# Reading an antibody interface on a tail assembly chaperone

A lone methionine sits among the leucines, threonines and glutamines of a largely helical patch on a tail assembly chaperone. That patch was the target for this series of antibody Fv variants.

Target sequence: MAKFKLSLAALPDFKLPVKFKLANDQDVEVIFTVKHKKTSELQELLQKEDLSTKELITAIASDWDLEEEFNEENVIEFADLFPASTVALTTAYMQALAGQRVKN

Starting antibody: VH: QVQLVQSGAEVKKPGASVKVSCKASGYTFTDHLINWMRQAPGQGLEWMGWINPNSGDTTYADKFQGRVTFTLDTSISTAYMELSRLRSDDTAVYYCARTRLLDGIPLFGSDIWGQGTLVTVSS VL: DVVMTQSPLSLPVTLGQPASISCRSSQSLLEHGGPSLFHWYLQKPGQSPQLLIYLISIRASGVPDRFSGSGSGTDFTLKISRVEAEDVGVYYCMQIFNWIFTFGQGTKLEIK

The predicted pose of the binder on its target:
Amino acid sequence: MAKFKLSLAALPDFKLPVKFKLANDQDVEVIFTVKHKKTSELQELLQKEDLSTKELITAIASDWDLEEEFNEENVIEFADLFPASTVALTTAYMQALAGQRVKN
Amino acid sequence: QVQLVQSGAEVKKPGASVKVSCKASGYTFTDHLINWMRQAPGQGLEWMGWINPNSGDTTYADKFQGRVTFTLDTSISTAYMELSRLRSDDTAVYYCARTRLLDGIPLFGSDIWGQGTLVTVSS
Amino acid sequence: DVVMTQSPLSLPVTLGQPASISCRSSQSLLEHGGPSLFHWYLQKPGQSPQLLIYLISIRASGVPDRFSGSGSGTDFTLKISRVEAEDVGVYYCMQIFNWIFTFGQGTKLEIK
Repeated sequence: MAKFKLSLAALPDFKLPVKFKLANDQDVEVIFTVKHKKTSELQELLQKEDLSTKELITAIASDWDLEEEFNEENVIEFADLFPASTVALTTAYMQALAGQRVKN
Repeated sequence: QVQLVQSGAEVKKPGASVKVSCKASGYTFTDHLINWMRQAPGQGLEWMGWINPNSGDTTYADKFQGRVTFTLDTSISTAYMELSRLRSDDTAVYYCARTRLLDGIPLFGSDIWGQGTLVTVSS
Repeated sequence: DVVMTQSPLSLPVTLGQPASISCRSSQSLLEHGGPSLFHWYLQKPGQSPQLLIYLISIRASGVPDRFSGSGSGTDFTLKISRVEAEDVGVYYCMQIFNWIFTFGQGTKLEIK
């Protein structure tokens, strides 16, 4: 059986389930397609004093499973409607990069 | 670069008030919360509350409600904490800290702390 | 109201050995929505507290990679893979739940 051969080149995007609660206490899940960023790139991003939610989400993700197209306008609207999603996405992403994905 | 500089040590008698200043520099003052904490000698950290320099909104910890007031002078990027009706058990080091917000979300916690202000309350 | 319980409260460690600090929240951070976040702070002797780990597992700027954080729900852990002399101090967990900031009691780490 062929094994995945690790290289120092950029790795492919991967799917990340992100769970959070709505204000009405309803549980929801959005599956993001996320980029495999270097730890150094991510730390540099998170240290930007003028970082925005849109900038963070688009730096981490390239797509989602919502019916709306993944683009700048819809990402801004999504973050504004669902502020808990930003915390949940960032937490899940960091855990995935560290090999510490949380199973539900 | 990004820093919070607090006013100097204070000695007060019981029943008096104290006002501690916290001057911010190196960032846009109105973008992030200012939190206030204190630490009695030999004790842990205790949260007193926060003020949002953008809106002026405040939240006070229940223990301090009615005795503490947070105010701002945004023209000089300065936050103030005033604690009234002081008691000997208010002797502590008082800290301000910036809670960095990402579009209103406190993702990063309190990332920059002032140097602390010792307030001694003695008869 | 949320209570953060740290264990142990005193942690004597031999230089070069690992250390682990636990923090338990009386209420799950994931179950209640809103901006509920979990962080670790270190207060070195004679200094102001400093942010060590934010959002459970992200090291703050300048924090060595021997520090790691993990956990979910109500149970969180800070680990130091090899304790150095500069790691002496009091470690605090802190959470933000419904805009209320709650610190644990602190864990005093000392070299024995």

All structures and outcomes here were computed, not measured by experiment. Numbering runs sequentially along each chain instead of following an antibody scheme.

## Trial 1: Heavy-chain Arg100 and Asp103

Tyrosine in place of heavy-chain Arg100, with threonine in place of Asp103, greatly weakened predicted affinity. In the parent sequence, meaning the best design so far, both CDR-H3 residues made hydrogen bonds: Arg100 to the backbone of target Leu46 and Lys48, and Asp103 to the backbone and side chain of target Thr53. The variant could not be placed reliably, so its contacts were unknown.

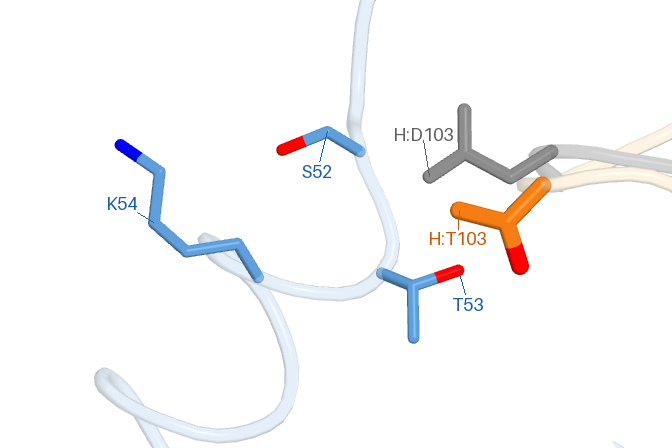
Threonine (orange) in place of heavy-chain Asp103 (gray), overlaid on the parent pose beside target Ser52, Thr53 and Lys54 (blue). Only one of the repeated predictions is pictured each time, with dashes for its possible hydrogen bonds; the discussion ignores those that don't recur across predictions.

## Trial 2: Heavy-chain Arg98 and Asp103

Versus the parent sequence, the variant with tyrosine in place of heavy-chain Arg98 and asparagine in place of Asp103 was predicted to bind far more weakly. Arg98 had formed a salt bridge with target Glu49, which neutral tyrosine cannot do. No dependable pose emerged, and neither change could be blamed individually.

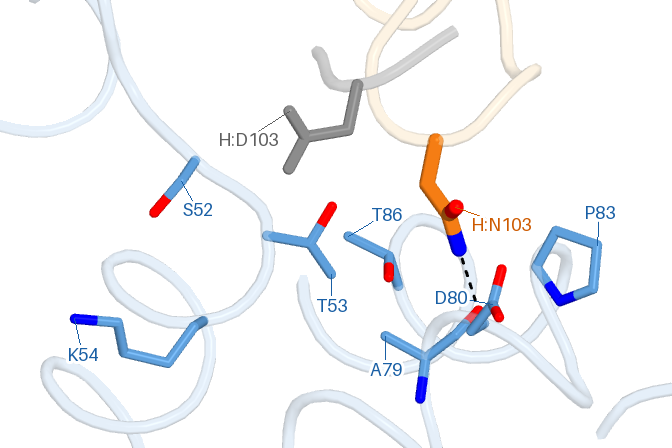
Asparagine in place of heavy-chain Asp103, with target Ser52, Thr53 and Asp80.

## Trial 3: Heavy-chain Arg100

With only tyrosine in place of heavy-chain Arg100, modelled affinity fell sharply. Tyrosine found no lasting contact, the pose shifted, and the salt bridge from heavy-chain Arg98 to target Glu49 disappeared. Arginine's reach and its hydrogen bonds to the target backbone probably helped hold the loop in position.

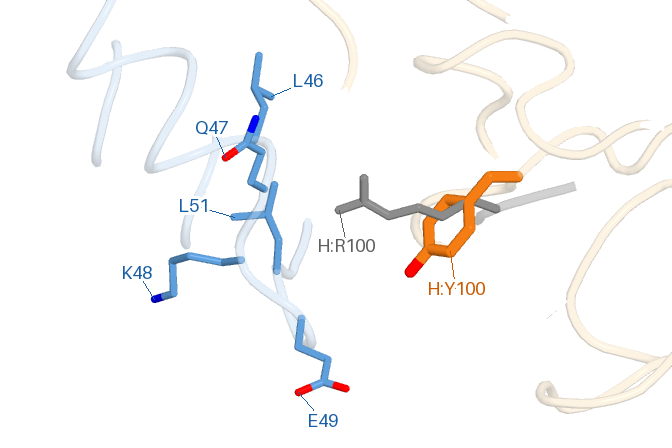
Tyrosine in place of heavy-chain Arg100, with target Leu46, Lys48 and Glu49.

## Trial 4: Light-chain Gly34

Aspartate in place of light-chain Gly34 looked like a wash for predicted binding. Neither residue made steady contact with the target, so the new charge in CDR-L1 apparently had little to act on.

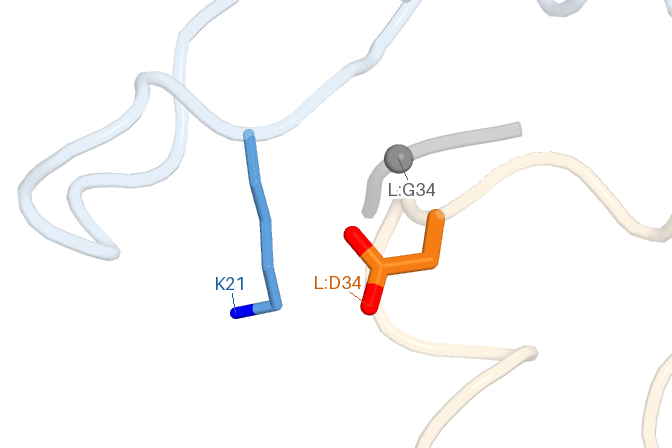
Aspartate in place of light-chain Gly34, with target Lys21 and the parent overlaid on the new pose.

## Trial 5: Heavy-chain Asp103

Glutamate in place of heavy-chain Asp103 weakened predicted affinity. It still lay against target Ser52 and Thr53 and bonded to the Thr53 side chain, but lost the backbone hydrogen bond. With the charge unchanged, the extra carbon probably made for a poorer fit.

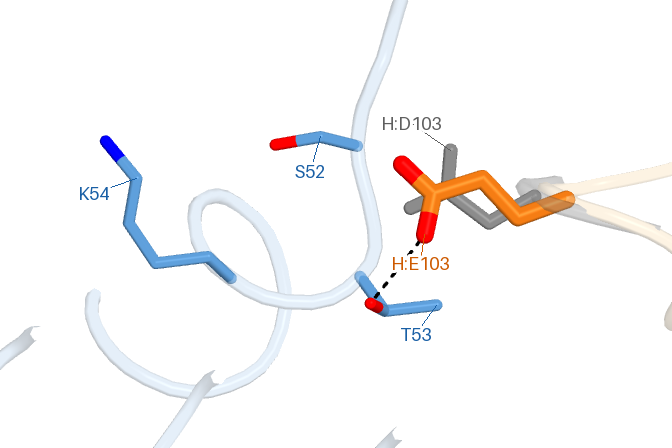
Glutamate in place of heavy-chain Asp103, with target Ser52, Thr53 and Lys54.

## Trial 6: Light-chain Leu30

The variant with aspartate in place of light-chain Leu30 was expected to bind about as well as the parent sequence. Both side chains only grazed target Lys21, and a new contact between light-chain Pro35 and target Ala88 brought no evident benefit.

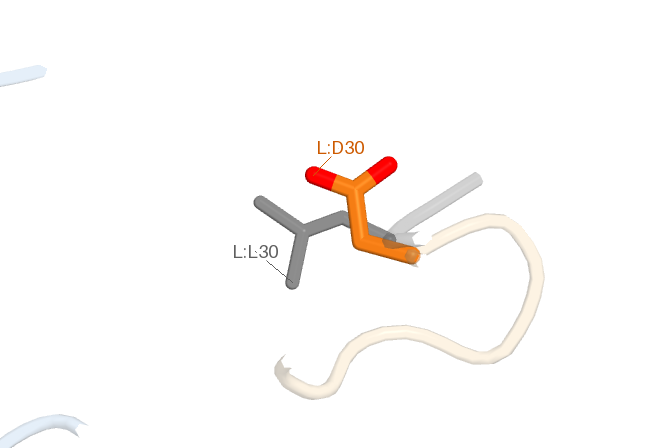
Aspartate in place of light-chain Leu30, with no target residue close enough to draw.

## Trial 7: Heavy-chain Asp103 and light-chain Leu37

With glutamine in place of heavy-chain Asp103 and tyrosine in place of light-chain Leu37, computed affinity diminished. Glutamine kept the hydrogen bonds to target Thr53, and tyrosine rested on target Val87 as leucine had. Heavy-chain Ile105 lost target Thr86 while light-chain Ser61 gained target Gln47, so the contacts offered no clear explanation.

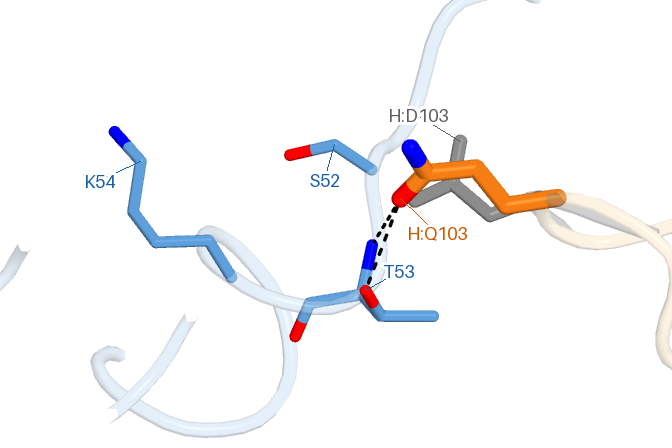
Glutamine in place of heavy-chain Asp103, with target Ser52, Thr53 and Lys54.

## Trial 8: Heavy-chain Asp103

Taken alone, glutamine in place of heavy-chain Asp103 looked like a long step backward for predicted binding. It lost the contact with target Ser52 and the bond to the Thr53 backbone. The milder decline in trial 7 suggested that light-chain Tyr37 had partly compensated there.

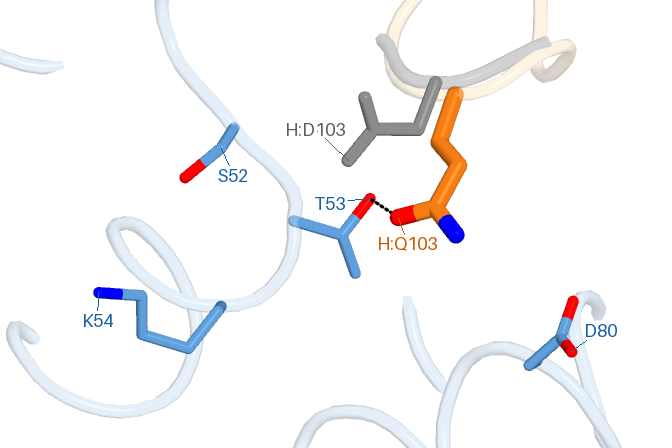
Glutamine in place of heavy-chain Asp103, with target Ser52, Thr53 and Asp80.

## Trial 9: Heavy-chain Arg100 and light-chain Leu30

Isoleucine in place of heavy-chain Arg100, with lysine in place of light-chain Leu30, severely weakened predicted affinity. No reliable pose was found. Isoleucine's side chain cannot reproduce arginine's hydrogen bonds, a plausible cause, though the lysine may also have contributed.

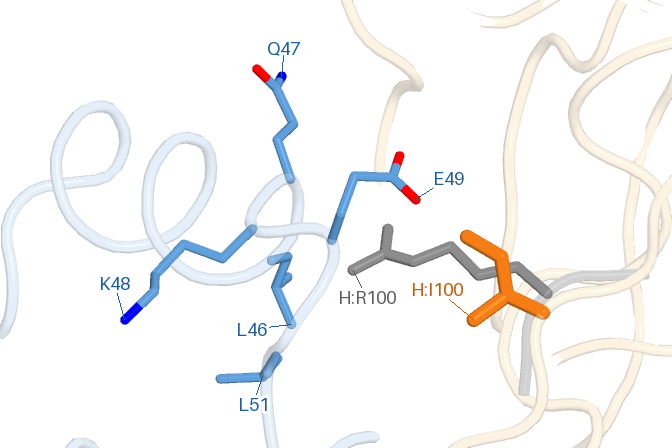
Isoleucine in place of heavy-chain Arg100, overlaid on the parent pose beside target Leu46 and Lys48.

## Trial 10: Heavy-chain Leu102 and light-chain Leu55

Versus the parent sequence, threonine in place of heavy-chain Leu102 plus glutamine in place of light-chain Leu55 gave a much weaker predicted binder. Threonine still touched target Leu51, Ser52 and Thr53, while glutamine, in CDR-L2, kept target Thr90 but lost Thr91. Both changes put polar groups where leucine had packed, which may have made burial less favorable.

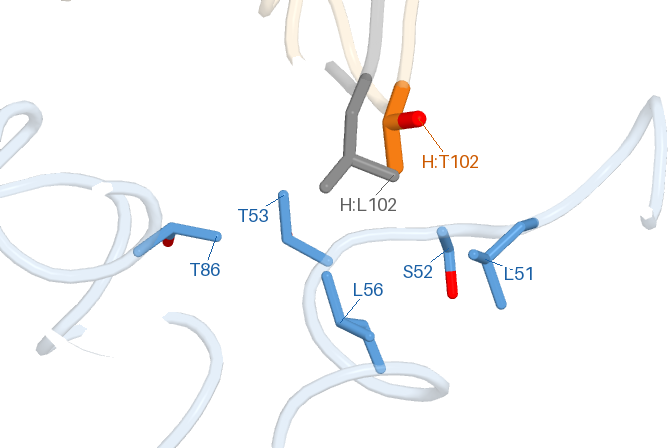
Threonine in place of heavy-chain Leu102, with target Leu51, Ser52 and Thr53.

## Trial 11: Heavy-chain Asp103 and Phe108

With glutamine in place of heavy-chain Asp103 and isoleucine in place of Phe108, modelled affinity dropped steeply. The hydrogen bonds to target Thr53 vanished, and isoleucine hardly reached target Leu46, where the ring had rested. Glutamine alone had already been very costly, so isoleucine's share was unclear.

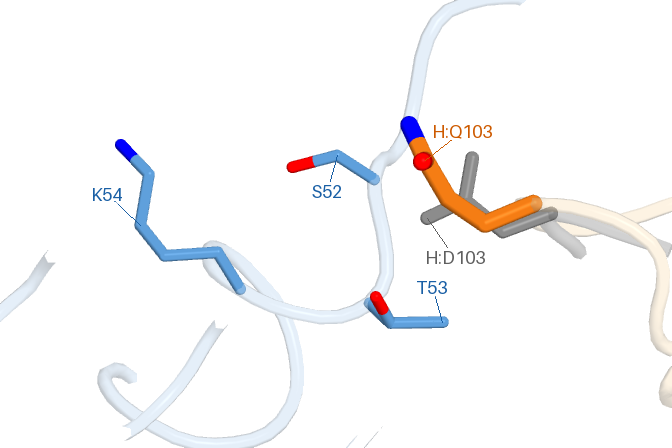
Glutamine in place of heavy-chain Asp103, with target Ser52, Thr53 and Lys54.

## Trial 12: Heavy-chain Ile105 and light-chain Ser61

Tyrosine in place of heavy-chain Ile105, with leucine in place of light-chain Ser61, looked like an even trade in predicted binding. Tyrosine leaned on target Pro83 instead of Thr86, perhaps exchanging one modest contact for another. Leucine, like serine, only brushed target Gln47.

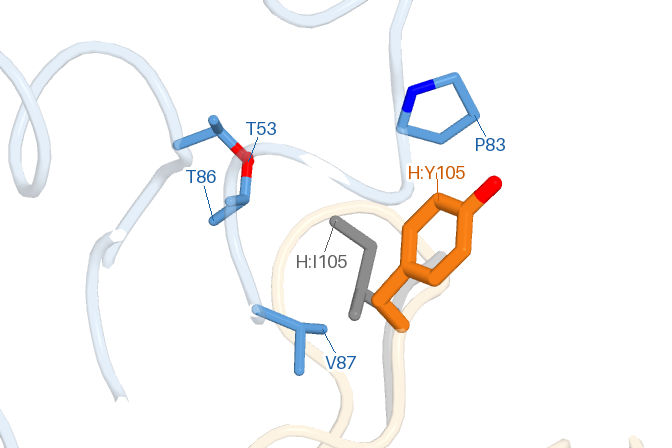
Tyrosine in place of heavy-chain Ile105, with target Pro83, Thr86 and Val87.

## Trial 13: Light-chain Ile56

Phenylalanine in place of light-chain Ile56 improved predicted affinity. Isoleucine had only skimmed target Thr91 and Gln95, whereas the ring settled against Thr91 and Met94. Methionine's flexible, sulfur-bearing side chain pairs well with aromatics, and the larger residue probably filled spare room. Light-chain Pro35 also gained target Ala88 and Thr91, and light-chain Leu55 gained target Leu46. This variant became the parent sequence.

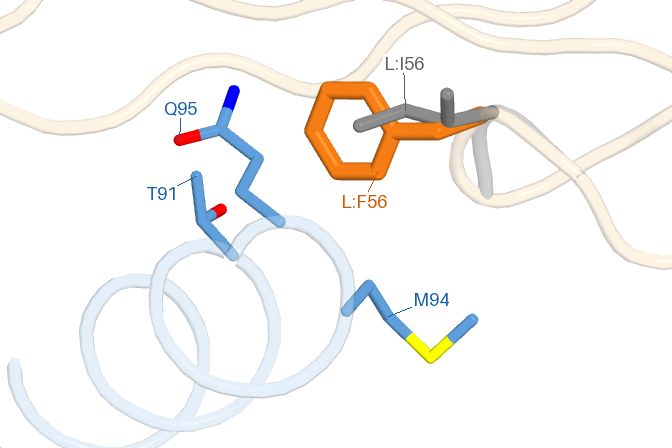
Phenylalanine in place of light-chain Ile56, with target Thr91, Met94 and Gln95 and the earlier antibody overlaid on the new pose.

## Trial 14: Light-chain Pro35 and Leu37

Versus the new parent sequence, the variant with glycine in place of light-chain Pro35 and valine in place of Leu37 was predicted to be the stronger binder. Both smaller residues eased away from target Val87, but contacts formed elsewhere. Light-chain Leu29 and Gly73 made backbone hydrogen bonds to target Gln95, and light-chain Leu30 met target Ala92.

Target Glu49 lost its salt bridge to heavy-chain Arg98, but also its unfavorable closeness to heavy-chain Asp111. A slimmer, more flexible CDR-L1 may have let the antibody reseat. Neither change was tested alone, and both were carried forward.

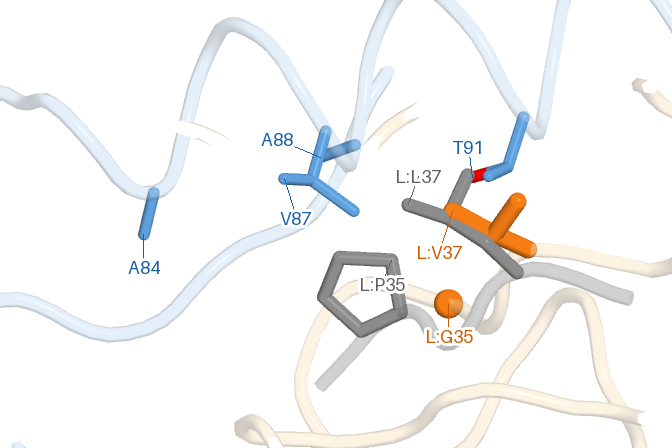
Glycine and valine in place of light-chain Pro35 and Leu37, with target Val87, Ala88 and Thr91.

## Trial 15: Heavy-chain Asp103

With threonine in place of heavy-chain Asp103, computed affinity diminished. Threonine held the backbone of target Thr53 but lost the side-chain hydrogen bond and the contact with Ser52. A single hydroxyl was apparently an incomplete substitute for a carboxylate.

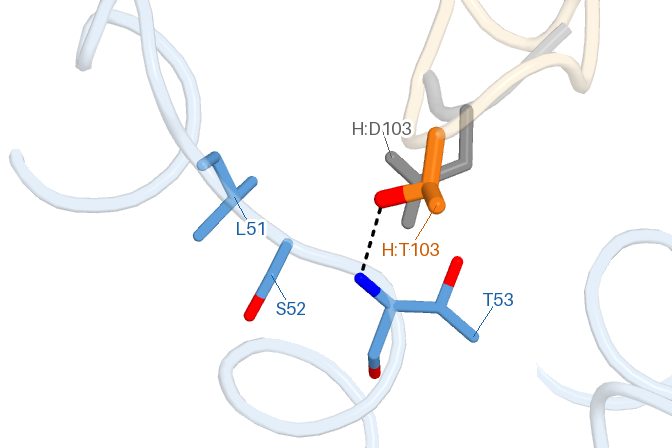
Threonine in place of heavy-chain Asp103, with target Leu51, Ser52 and Thr53.

## Trial 16: Heavy-chain Asp103 and Phe108

Glutamate in place of heavy-chain Asp103, with serine in place of Phe108, looked like a major setback for predicted binding. Glutamate kept the hydrogen bonds to target Thr53 this time, but serine left target Leu46 untouched. Lost hydrophobic packing probably mattered, although glutamate had carried its own cost in trial 5.

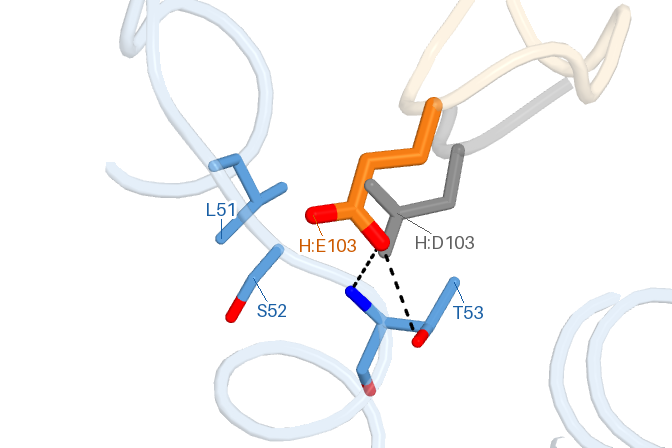
Glutamate in place of heavy-chain Asp103, with target Leu51, Ser52 and Thr53.

## Trial 17: Light-chain Leu55 and Ile58

Isoleucine in place of light-chain Leu55, with serine in place of Ile58, weakened predicted affinity. The new isoleucine kept target Leu46 and traded Thr90 for Met94. Ile58 had nestled among target Leu42, Gln43, Leu46 and Met94, a mostly greasy patch that small, polar serine scarcely reached. That loss was a likely factor, though the changes were not separated.

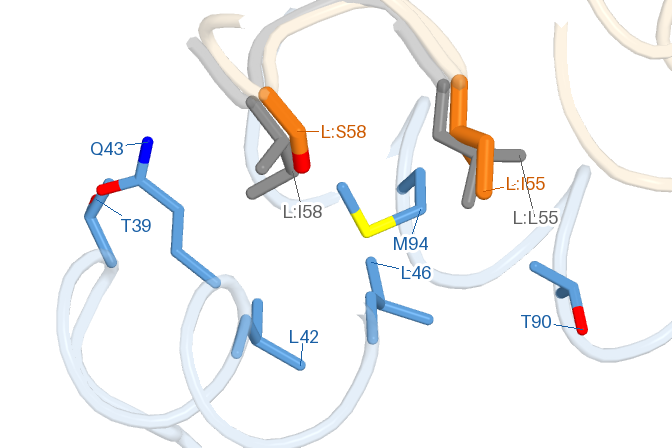
Isoleucine and serine in place of light-chain Leu55 and Ile58, with target Leu42, Leu46 and Met94.

## What the predictions favor

The best design came from trial 14 and carried light-chain Gly35, Val37 and Phe56, with the heavy chain unchanged. Its predicted binding was far better than that of the starting antibody, and its interface was modelled with confidence.

Final antibody: VH: QVQLVQSGAEVKKPGASVKVSCKASGYTFTDHLINWMRQAPGQGLEWMGWINPNSGDTTYADKFQGRVTFTLDTSISTAYMELSRLRSDDTAVYYCARTRLLDGIPLFGSDIWGQGTLVTVSS VL: DVVMTQSPLSLPVTLGQPASISCRSSQSLLEHGGGSVFHWYLQKPGQSPQLLIYLFSIRASGVPDRFSGSGSGTDFTLKISRVEAEDVGVYYCMQIFNWIFTFGQGTKLEIK

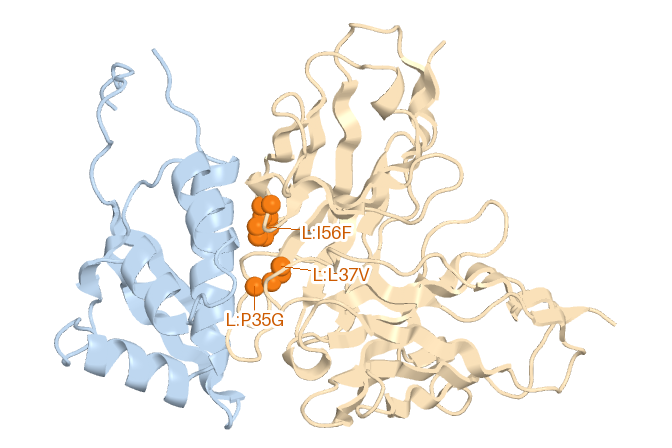
The final complex, with the target pale blue, the antibody pale orange and the changed side chains as orange spheres.

On the heavy chain, the predictions favored precise polar contacts: Arg100 for the backbone of target Leu46 and Lys48, and short, charged Asp103 for target Thr53. Hydrophobic residues flanked them, with Leu102 on target Leu51, Leu107 on target Val87 and Thr90, and Phe108 on target Leu46.

On the light chain, they favored aromatic Phe56 against target Thr91 and Met94, beside nonpolar Leu55 and Ile58 on target Leu46. The small pair Gly35 and Val37 accompanied new backbone hydrogen bonds to target Gln95.

The predictions argued against replacing heavy-chain Arg100 or Asp103, even with glutamate for aspartate. Less directly, they also argued against putting polar side chains at the hydrophobic contacts. Adding negative charge at light-chain positions 30 or 34 brought no predicted gain.